# Minibinder design against the AIG1-type G domain of rat GTPase IMAP family member 8

Target sequence: KELLNIILLGRSGVGKSATGNTILGRPAFVSQLRAQPVTSRSQSGRRTLDWQDIVVVDTPSLNQMSGTEKNPAQLKKEIKQCLLQNCEEGMKVFVLVFQLGRFTQEDEAVVEQLEASFEENIMKYMIVLFTRKEDLGDGDLYDFTNNTKNKVLKRIFKKCKGRVCAFNNKETGEDQETQVKALLTIANDLKRSYDEHSTSWMDQLKSAVG

Starting binder: VSMEELEALVDEVGRRAALMGNEKKAVEAYDAKYRIFKGNLSEEEREENYRRAQGMLEELERRAQ

Here is the predicted structure of the unmutated complex.
């Protein structure tokens, strides 16, 4: 079986942990009732699907990982630590979570912090995911992504080469599984590019010996 | 048809479906990958899966018009 690591990134309040639970198909990550935002550590959960094993890593909020000074080196270090502590051997994909209809200056800062810390490299392995898919109503995510006037959203959609999806984290059963499979299809296409154009960047994220 | 060619086509179907926001077709591509991964496919089975994937891609291209 092939193993895929999915690393969830995003600010607090966007539904990142709920997204992790949707992917895992169970309430693995406690998002609301816990609570100590102080010294939150990354968590992971594992799911066996048809032909894949999946490890989902729920990271601390990006605000927490960046620290008070928004230091790019600090964010890079924190993300590397999350990968070292939680990922298994296999491909890694980053899922950057935003809330549909609520893309704020804080979300813009998240994108900019990731760019400052990793330049273009992390975006090669990134999928953008919007929570609250149900807020589209009868609308179409494709139209939303193509018609946005927000410069930061336009930029990240381009850098991620249109790898965008949306979840309704309240779905259960077959509808929940449909959302998960749609995300995994995007990740599998990305995996093919990763295998063909492997770079040392992803390997260097694991921290060199010594 | 090699397994590599079959996998590449199935992945291309999934990529295009995802770009178009076509969740149903994206799921079909995921399930097609499962059939490929799970089985030791005969040459005949590889050809059949390849034709099926070609059909999915053609359908996506028509809808992109």
């Amino acid at each position: 079986k092939e193993l895929l690591n999915i690393i969830l990134l995003g600010r607090s309040g966007v539904g990142k942990s709920a997204t992790g639970n949707t992917i895992l198909g169970r309430p693995a990550f406690v998002s609301q009732l816990r609570a100590q935002p102080v010294t939150s550590r990354s968590q992971s959960g594992r799911r066996t699907l048809d032909w894949q094993d999946i490890v989902v890593v729920d990271t601390p909020s990006l605000n927490q990982m960046s620290g008070t000074e928004k230091n790019p080196a600090q964010l890079k270090k924190e993300i590397k630590q999350c990968l070292l502590q939680n990922c298994e051997e296999g491909m890694k994909v980053f899922v950057l979570v935003f809330q549909l209809g609520r893309f704020t200056q804080e979300d813009e800062a998240v994108v900019e912090q990731l760019e400052a810390s990793f330049e273009e490299n992390i975006m090669k392995y990134m999928i953008v995911l919007f929570t609250r898919k149900e807020d589209l109503g009868d609308g179409d995510l494709y139209d939303f992504t193509n018609n946005t006037k927000n410069k930061v959203l336009k930029r990240i959609f381009k850098k991620c080469k249109g790898r965008v999806c949306a979840f309704n984290n309240k779905e259960t059963g077959e509808d929940q599984e449909t959302q998960v499979k749609a995300l995994l299809t995007i990740a599998n296409d990305l995996k093919r590019s990763y295998d063909e154009h492997s770079t040392s960047w992803m390997d260097q994220l694991k921290s060199a010996v010594g | 048809v090699s397994m590599e060619e079959l996998e590449a086509l199935v992945d291309e179907v999934g990529r295009r479906a995802a770009l178009m926001g076509n969740e149903k077709k994206a799921v079909e591509a995921y399930d097609a990958k499962y059939r490929i991964f799970k089985g030791n496919l005969s040459e005949e089975e590889r050809e059949e899966n390849y034709r099926r994937a070609q059909g999915m891609l053609e359908e996506l291209e028509r809808r992109a018009q």

Every structure and outcome here reflects a prediction model's reading of the interface, and none is a laboratory measurement.

## The binder's third helix

The first candidate makes the binder replacement Glu59→Arg, at a position with no lasting target contact. Predicted affinity is essentially unchanged. Arg59 also stays out of the interface, which probably explains why reversing the charge matters little. The starting design remains the reference, the best design so far, on which each candidate is built and against which it is judged.

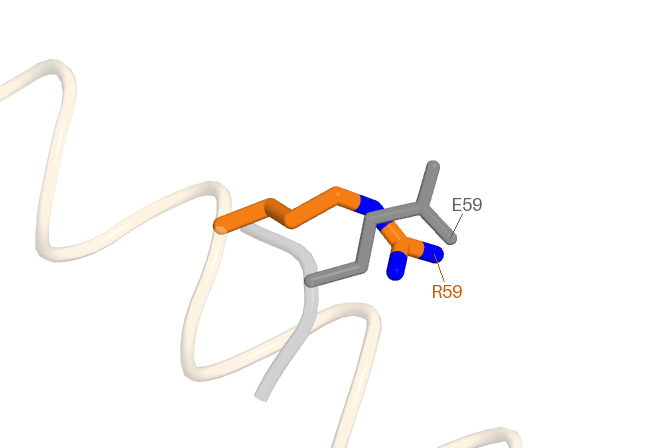
Glu59→Arg, with the old side chain gray and the new one orange; target residues, blue in close-ups, are too distant to appear. Dashes in these pictures mark polar contacts in a single prediction; only those that persist from model to model count as bonds in the text.

## The second helix, facing target Asp50, Trp51 and Lys181

Next come Asp11→Glu, Lys33→Trp and Tyr34→Met. Asp11 grazes target Asn188, Asp189 and Arg192, Lys33 rests on target Trp51, and Tyr34 lies against target Asp50 and Trp51. The modelled interaction gets weaker. The model cannot place this binder reliably, so contacts do not reveal which replacement is responsible.

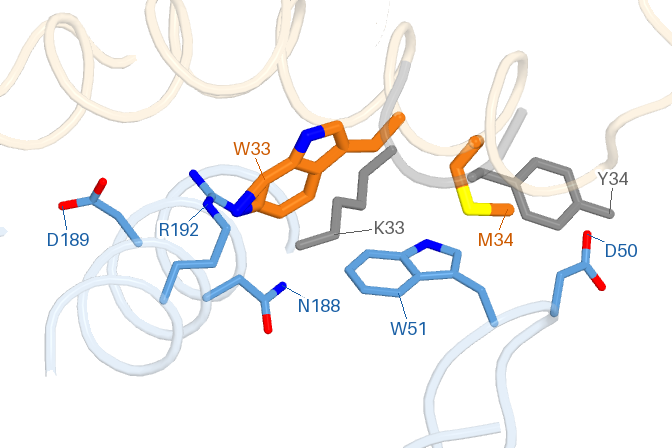
Lys33→Trp and Tyr34→Met, with target Asp50, Trp51, Asn188, Asp189 and Arg192.

Another candidate combines Glu23→Pro, Tyr30→Arg and Tyr34→Met. Glu23 forms a salt bridge with target Lys133. Tyr30, one turn from Tyr34, sits against target Trp51, Lys181 and Leu184 and hydrogen-bonds to target Gln52. Predicted affinity falls sharply, and no dependable pose emerges. Proline may disturb the helix, and losing both tyrosines removes much of its aromatic surface.

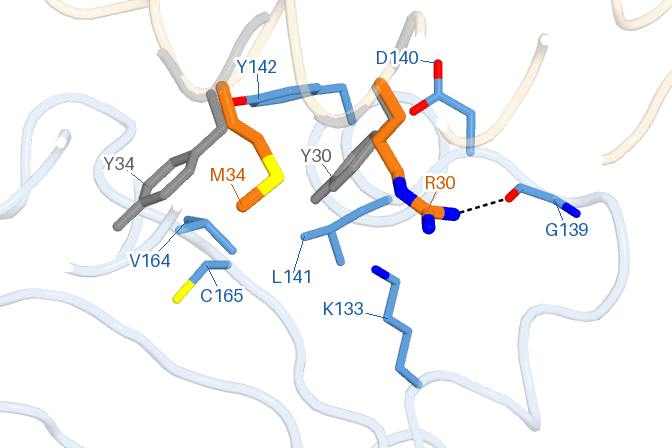
Tyr30→Arg and Tyr34→Met near target Lys133, Asp140 and Tyr142, with the old binder overlaid on the new pose.

Leu19→Trp, Tyr30→Val and Tyr34→Lys change the same tyrosines along with a leucine that touches target Gly162. By the model, this candidate is far less likely to bind. Its placement is uncertain. Valine may be too short to cover the patch under Tyr30, though the three effects cannot be separated here.

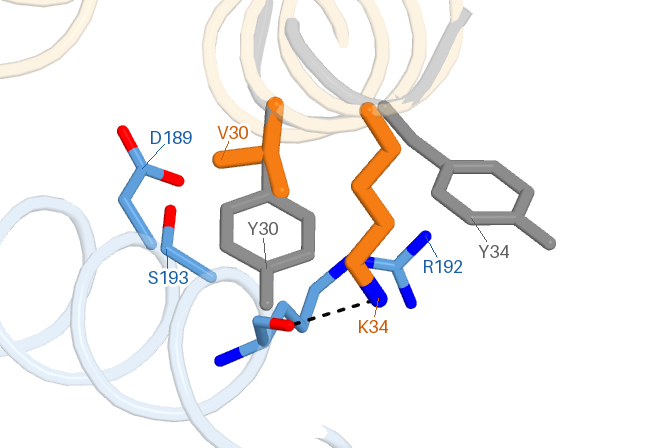
Tyr30→Val and Tyr34→Lys near target Asp189, Arg192 and Ser193, with the old binder overlaid on the new pose.

Val27→Trp changes a single residue that nestles against target Thr178 and Lys181. The replacement is expected to hurt. The binder no longer settles into a clear position, perhaps because an indole ring is too bulky for this close approach between helices.

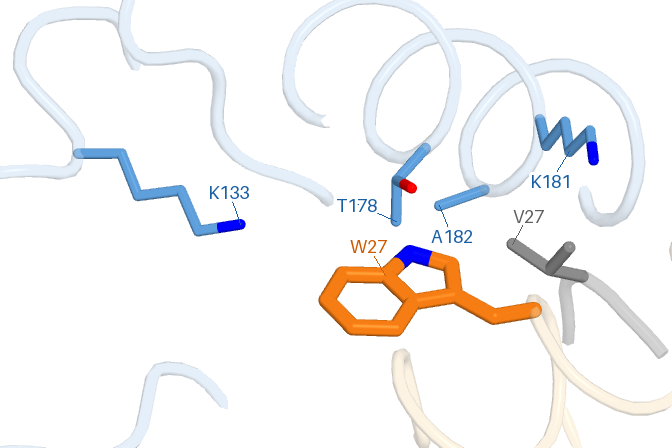
Val27→Trp, with target Lys133, Thr178, Lys181 and Ala182.

Tyr34→Lys now comes alone, replacing the ring that lies on target Asp50 and Trp51. Predicted affinity rises greatly, and this candidate becomes the reference. Lys34 stays against Asp50 and forms a salt bridge with it, while binder Tyr30 moves its hydrogen bond from target Gln52 to Asp50. Giving that carboxylate two partners apparently outweighs the nearby positive charge of target Lys181. The earlier loss with Lys34 therefore probably came from the replacements accompanying it.

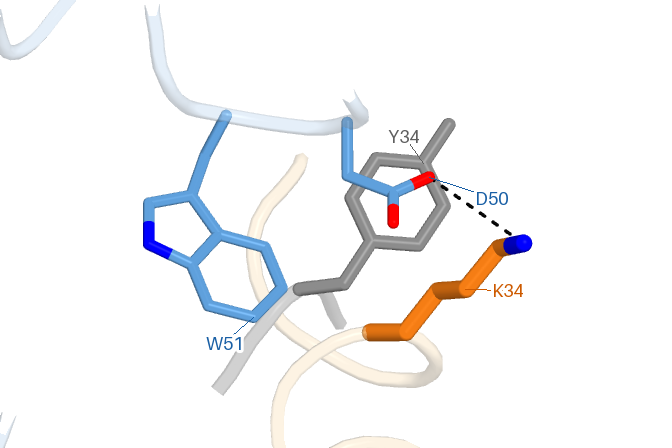
Tyr34→Lys beside target Asp50 and Trp51.

## The polar rim, near target Lys181 and Arg192

With Lys34 in place, the next candidate adds Asp11→Gln, Asp31→Gln and Gly55→Ala. Asp11 brushes target Arg192, Asp31 forms a salt bridge with target Lys181, and Gly55 has no consistent target partner. The combination probably underperforms in silico. Gln31 only skims Lys181, and binder Val27 loses its packing there too, so a looser hold on that lysine is one possible cause.

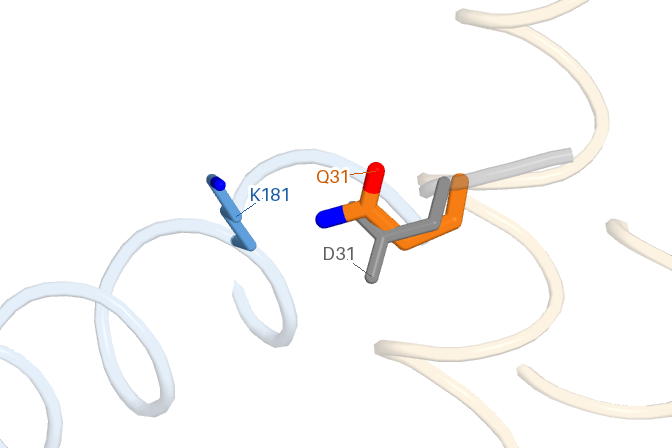
Asp31→Gln beside target Lys181.

Asp11→Gln appears again, with Met20→Ser and Lys25→Leu. Asp11 and Met20 make only glancing contact with target Arg192 and Tyr142, respectively, and Lys25 makes none that persists. The modelled interaction gets stronger, and all three replacements enter the reference. Ser20 still just reaches Tyr142, while Gln11 and Leu25 have no regular partner. Elsewhere, binder Val27 gains contact with target Ala182, and binder Glu23 leaves target Thr178. These contacts do not explain the gain.

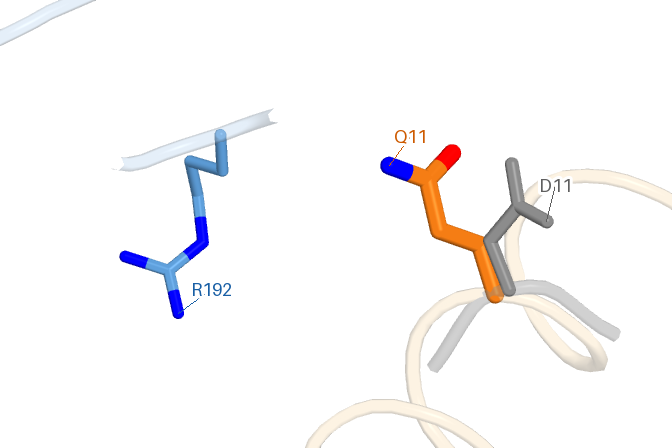
Asp11→Gln, with target Arg192.

## The target helix from Thr178 to Arg192

Ala26→Gln and Lys33→Phe come as a pair. Ala26 sits on target Ala182 and Thr185, with a backbone hydrogen bond to the latter, and Lys33 leans on target Trp51. The pair is expected to help slightly and is carried into the reference. Gln26 keeps alanine's contacts and extends to target Ile186, while Phe33 touches both Trp51 and target Arg192. Either the longer reach at 26 or an uncharged ring between tryptophan and arginine could supply the small gain.

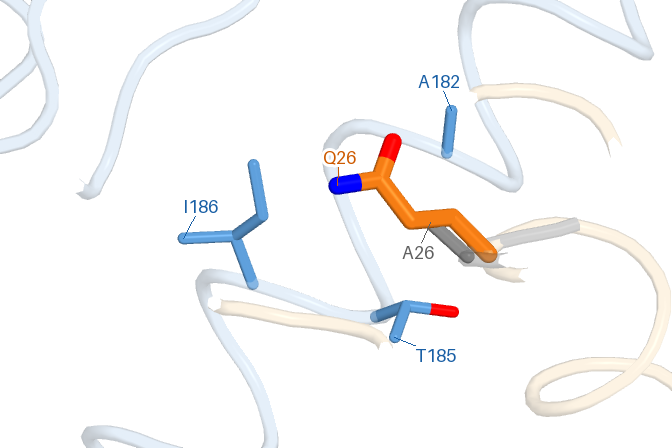
Ala26→Gln, with target Ala182, Thr185 and Ile186.

The following candidate carries Ala18→Val, Glu23→Asp and Gln26→Ala. Ala18 lies against target Thr185, Ile186 and Asp189, Glu23 meets target Lys133 and Thr178, and Gln26 covers target Ala182, Thr185 and Ile186. It underperforms by a wide margin in silico. The binder shifts: Asp23 keeps the salt bridge to Lys133, but Ala26 retains only its backbone hydrogen bond, and binder Val27 and Asp31 lose their hold on target Lys181. Since earlier references accommodate Ala26, the branched valine or shorter aspartate may be what unseats it.

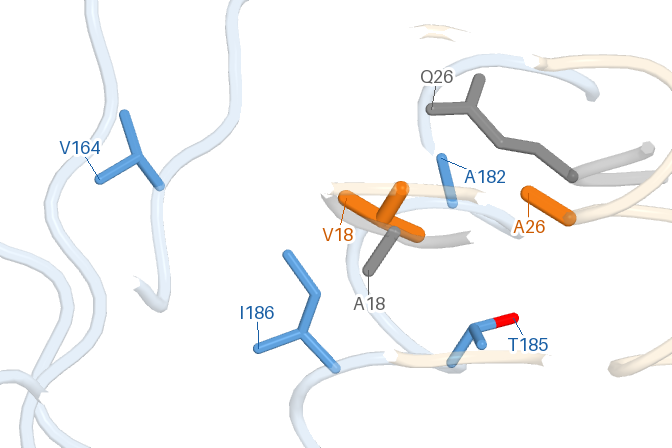
Ala18→Val and Gln26→Ala near target Val164, Ala182, Thr185 and Ile186, with the old binder overlaid on the new pose.

Ser20→Met and Gln26→Trp alter the light touch on target Tyr142 and the packing around target Thr185. The modelled interaction becomes much weaker, with no trustworthy pose. Met20 is tolerated in earlier references, so crowding by tryptophan against the target helix is the likelier cause.

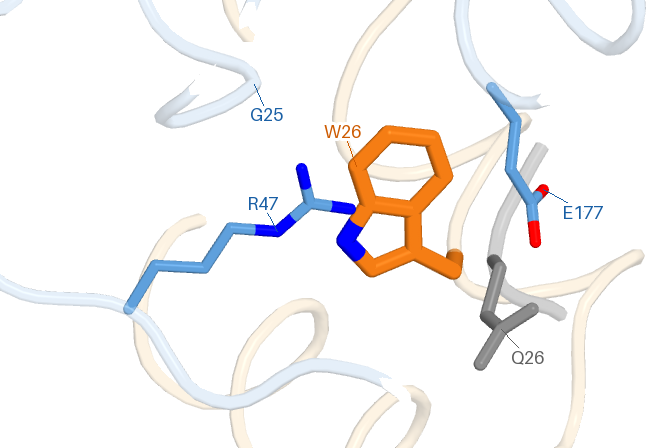
Gln26→Trp near target Gly25, Arg47 and Glu177, with the old binder overlaid on the new pose.

Leu19→Gly, Gln26→Ala and Val27→Tyr follow. Leu19 skims target Tyr142 and the Lys161–Arg163 loop, while Gln26 and Val27 press on the target helix. Predicted affinity falls. Gly19 grazes only target Gly162, Ala26 gives up target Ile186, and Tyr27 still meets target Thr178 and Lys181. A ring can thus be placed at 27, but its bulk, the lost packing or glycine's flexibility in a helix could each carry a cost.

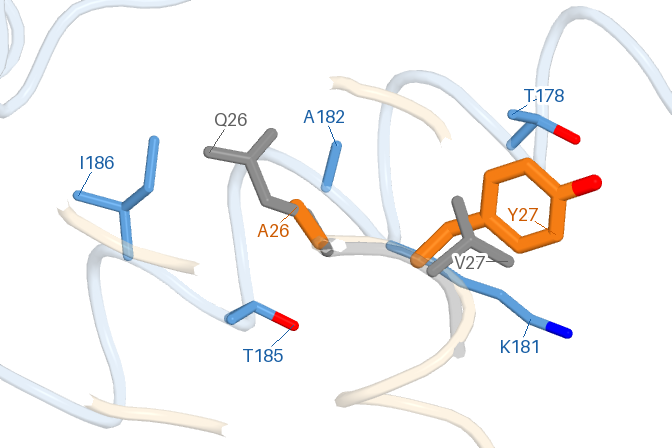
Gln26→Ala and Val27→Tyr, with target Thr178, Lys181, Ala182, Thr185 and Ile186.

## Between the target's Asp50 loop and Lys181

Asp31→Trp replaces the binder's salt-bridge partner for target Lys181. The candidate performs about as well as the reference in silico and is not carried forward. Trp31 lies across target Asp50 and Lys181, and binder Lys34 gains a hydrogen bond to the Asp50 backbone, but binder Tyr30 and Phe33 come off target Trp51. Gains and losses seem to cancel, suggesting that packing can substitute for this salt bridge.

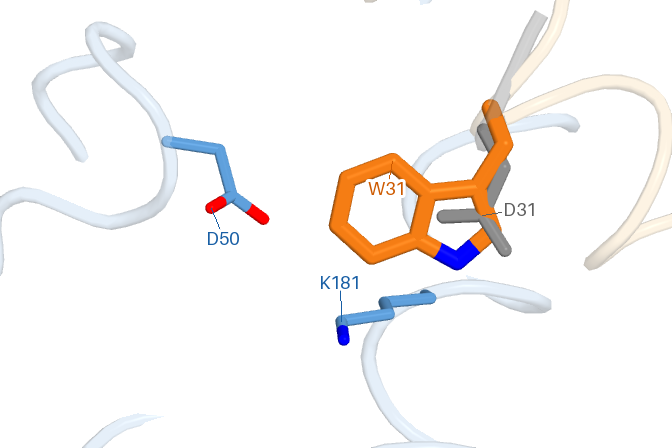
Asp31→Trp beside target Asp50 and Lys181.

Gln11→Glu, Leu19→Lys and Tyr30→Met are tried together. In the reference, Gln11 now rests on target Arg192, and Leu19 brushes the loop around target Gly162. Tyr30 contacts target Asp50, Trp51, Lys181 and Leu184, with a hydrogen bond to Asp50 and a backbone one to target Thr185. The model finds this candidate much less likely to bind and gives it no settled position. Methionine lacks tyrosine's ring and hydroxyl, although the two new charges may also contribute.

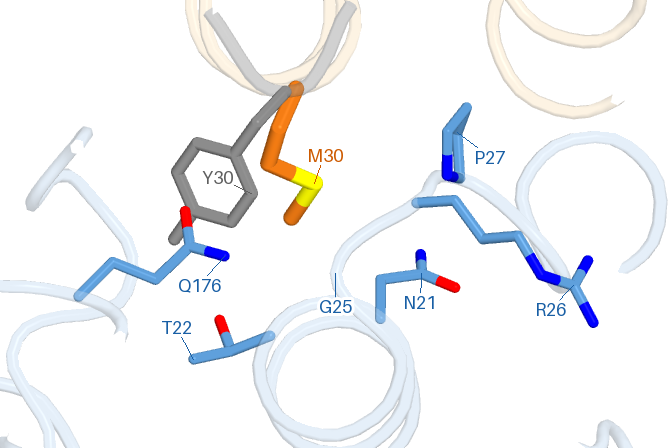
Tyr30→Met near target Asn21, Thr22, Arg26 and Gln176, with the old binder overlaid on the new pose.

Asp31→Trp with Lys34→His changes the residues that form salt bridges to target Lys181 and Asp50, respectively. Predicted affinity drops steeply, and the binding geometry is unresolved. Because Trp31 alone makes little difference, suspicion falls on the shorter, mostly uncharged histidine, or on losing both salt bridges at once.

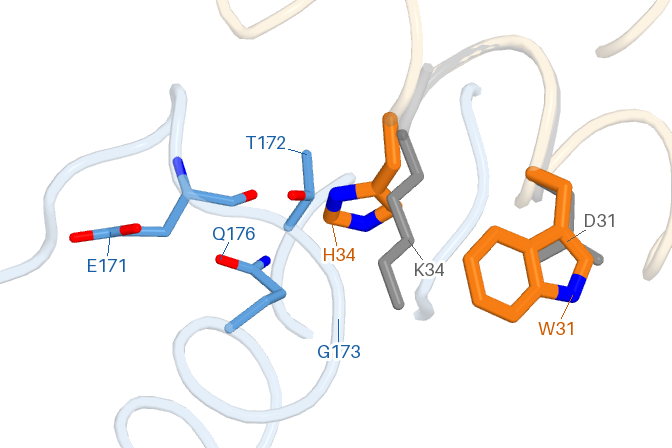
Lys34→His and Asp31→Trp near target Glu171, Thr172, Gly173 and Gln176, with the old binder overlaid on the new pose.

Ala17→Leu and Tyr30→Ala replace an alanine that just reaches target Thr185 and the tyrosine spanning the target's loop and helix. This pair is expected to hurt badly. The model offers no reliable pose. Removing the ring plausibly empties the centre of the interface, though leucine could also crowd Thr185.

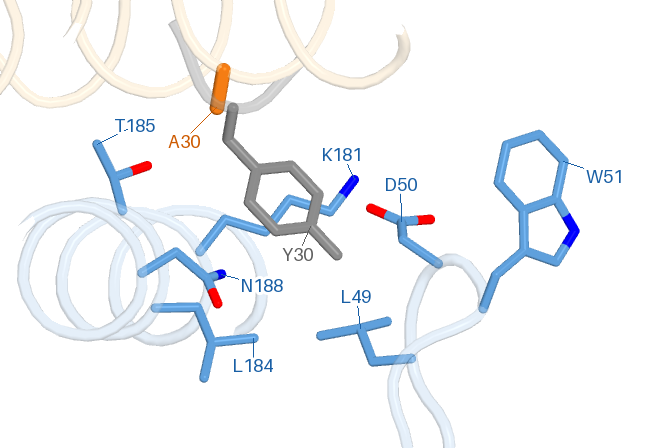
Tyr30→Ala, with target Asp50, Trp51, Lys181, Leu184 and Thr185.

## The whole interface

The best design carries Asp11→Gln, Met20→Ser, Lys25→Leu, Ala26→Gln, Lys33→Phe and Tyr34→Lys. It far outperforms the starting binder in silico, and its interface is predicted with confidence.

Final binder: VSMEELEALVQEVGRRAALSGNEKLQVEAYDAFKRIFKGNLSEEEREENYRRAQGMLEELERRAQ

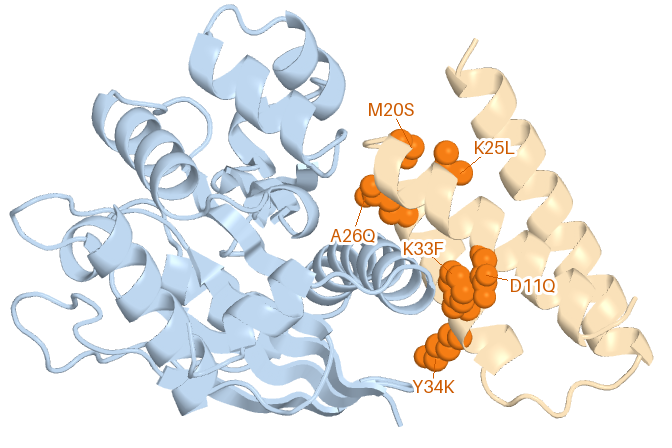
The final complex, with the target pale blue, the binder pale orange and side chains that differ from the start as orange spheres.

The predictions favor a binder whose second helix spans the target's Asp50–Trp51 loop and its Thr178–Arg192 helix. The clearest preference is for lysine at binder position 34, paired with target Asp50, the only gain traced to a single replacement. Binder Tyr30 appears to be the central anchor, offering a ring for packing and a hydroxyl for Asp50. Every candidate lacking it fares far worse in the model, although none changes it alone.

Around that core, the predictions favor compact binder residues at 18 and 27, and slightly favor Gln26 together with Phe33. Binder Phe33 and Phe37 cover target Trp51, while binder Glu23 and Asp31 pair with target Lys133 and Lys181. Position 31 also accepts tryptophan when Lys34 is present. Gln11, Ser20 and Leu25 are expected to help as a group, for reasons the contacts leave open.

The modelled results argue against tryptophan at 27 and, less directly, against tryptophan at 26, removing Tyr30, or giving up the salt bridges at 31 and 34 together.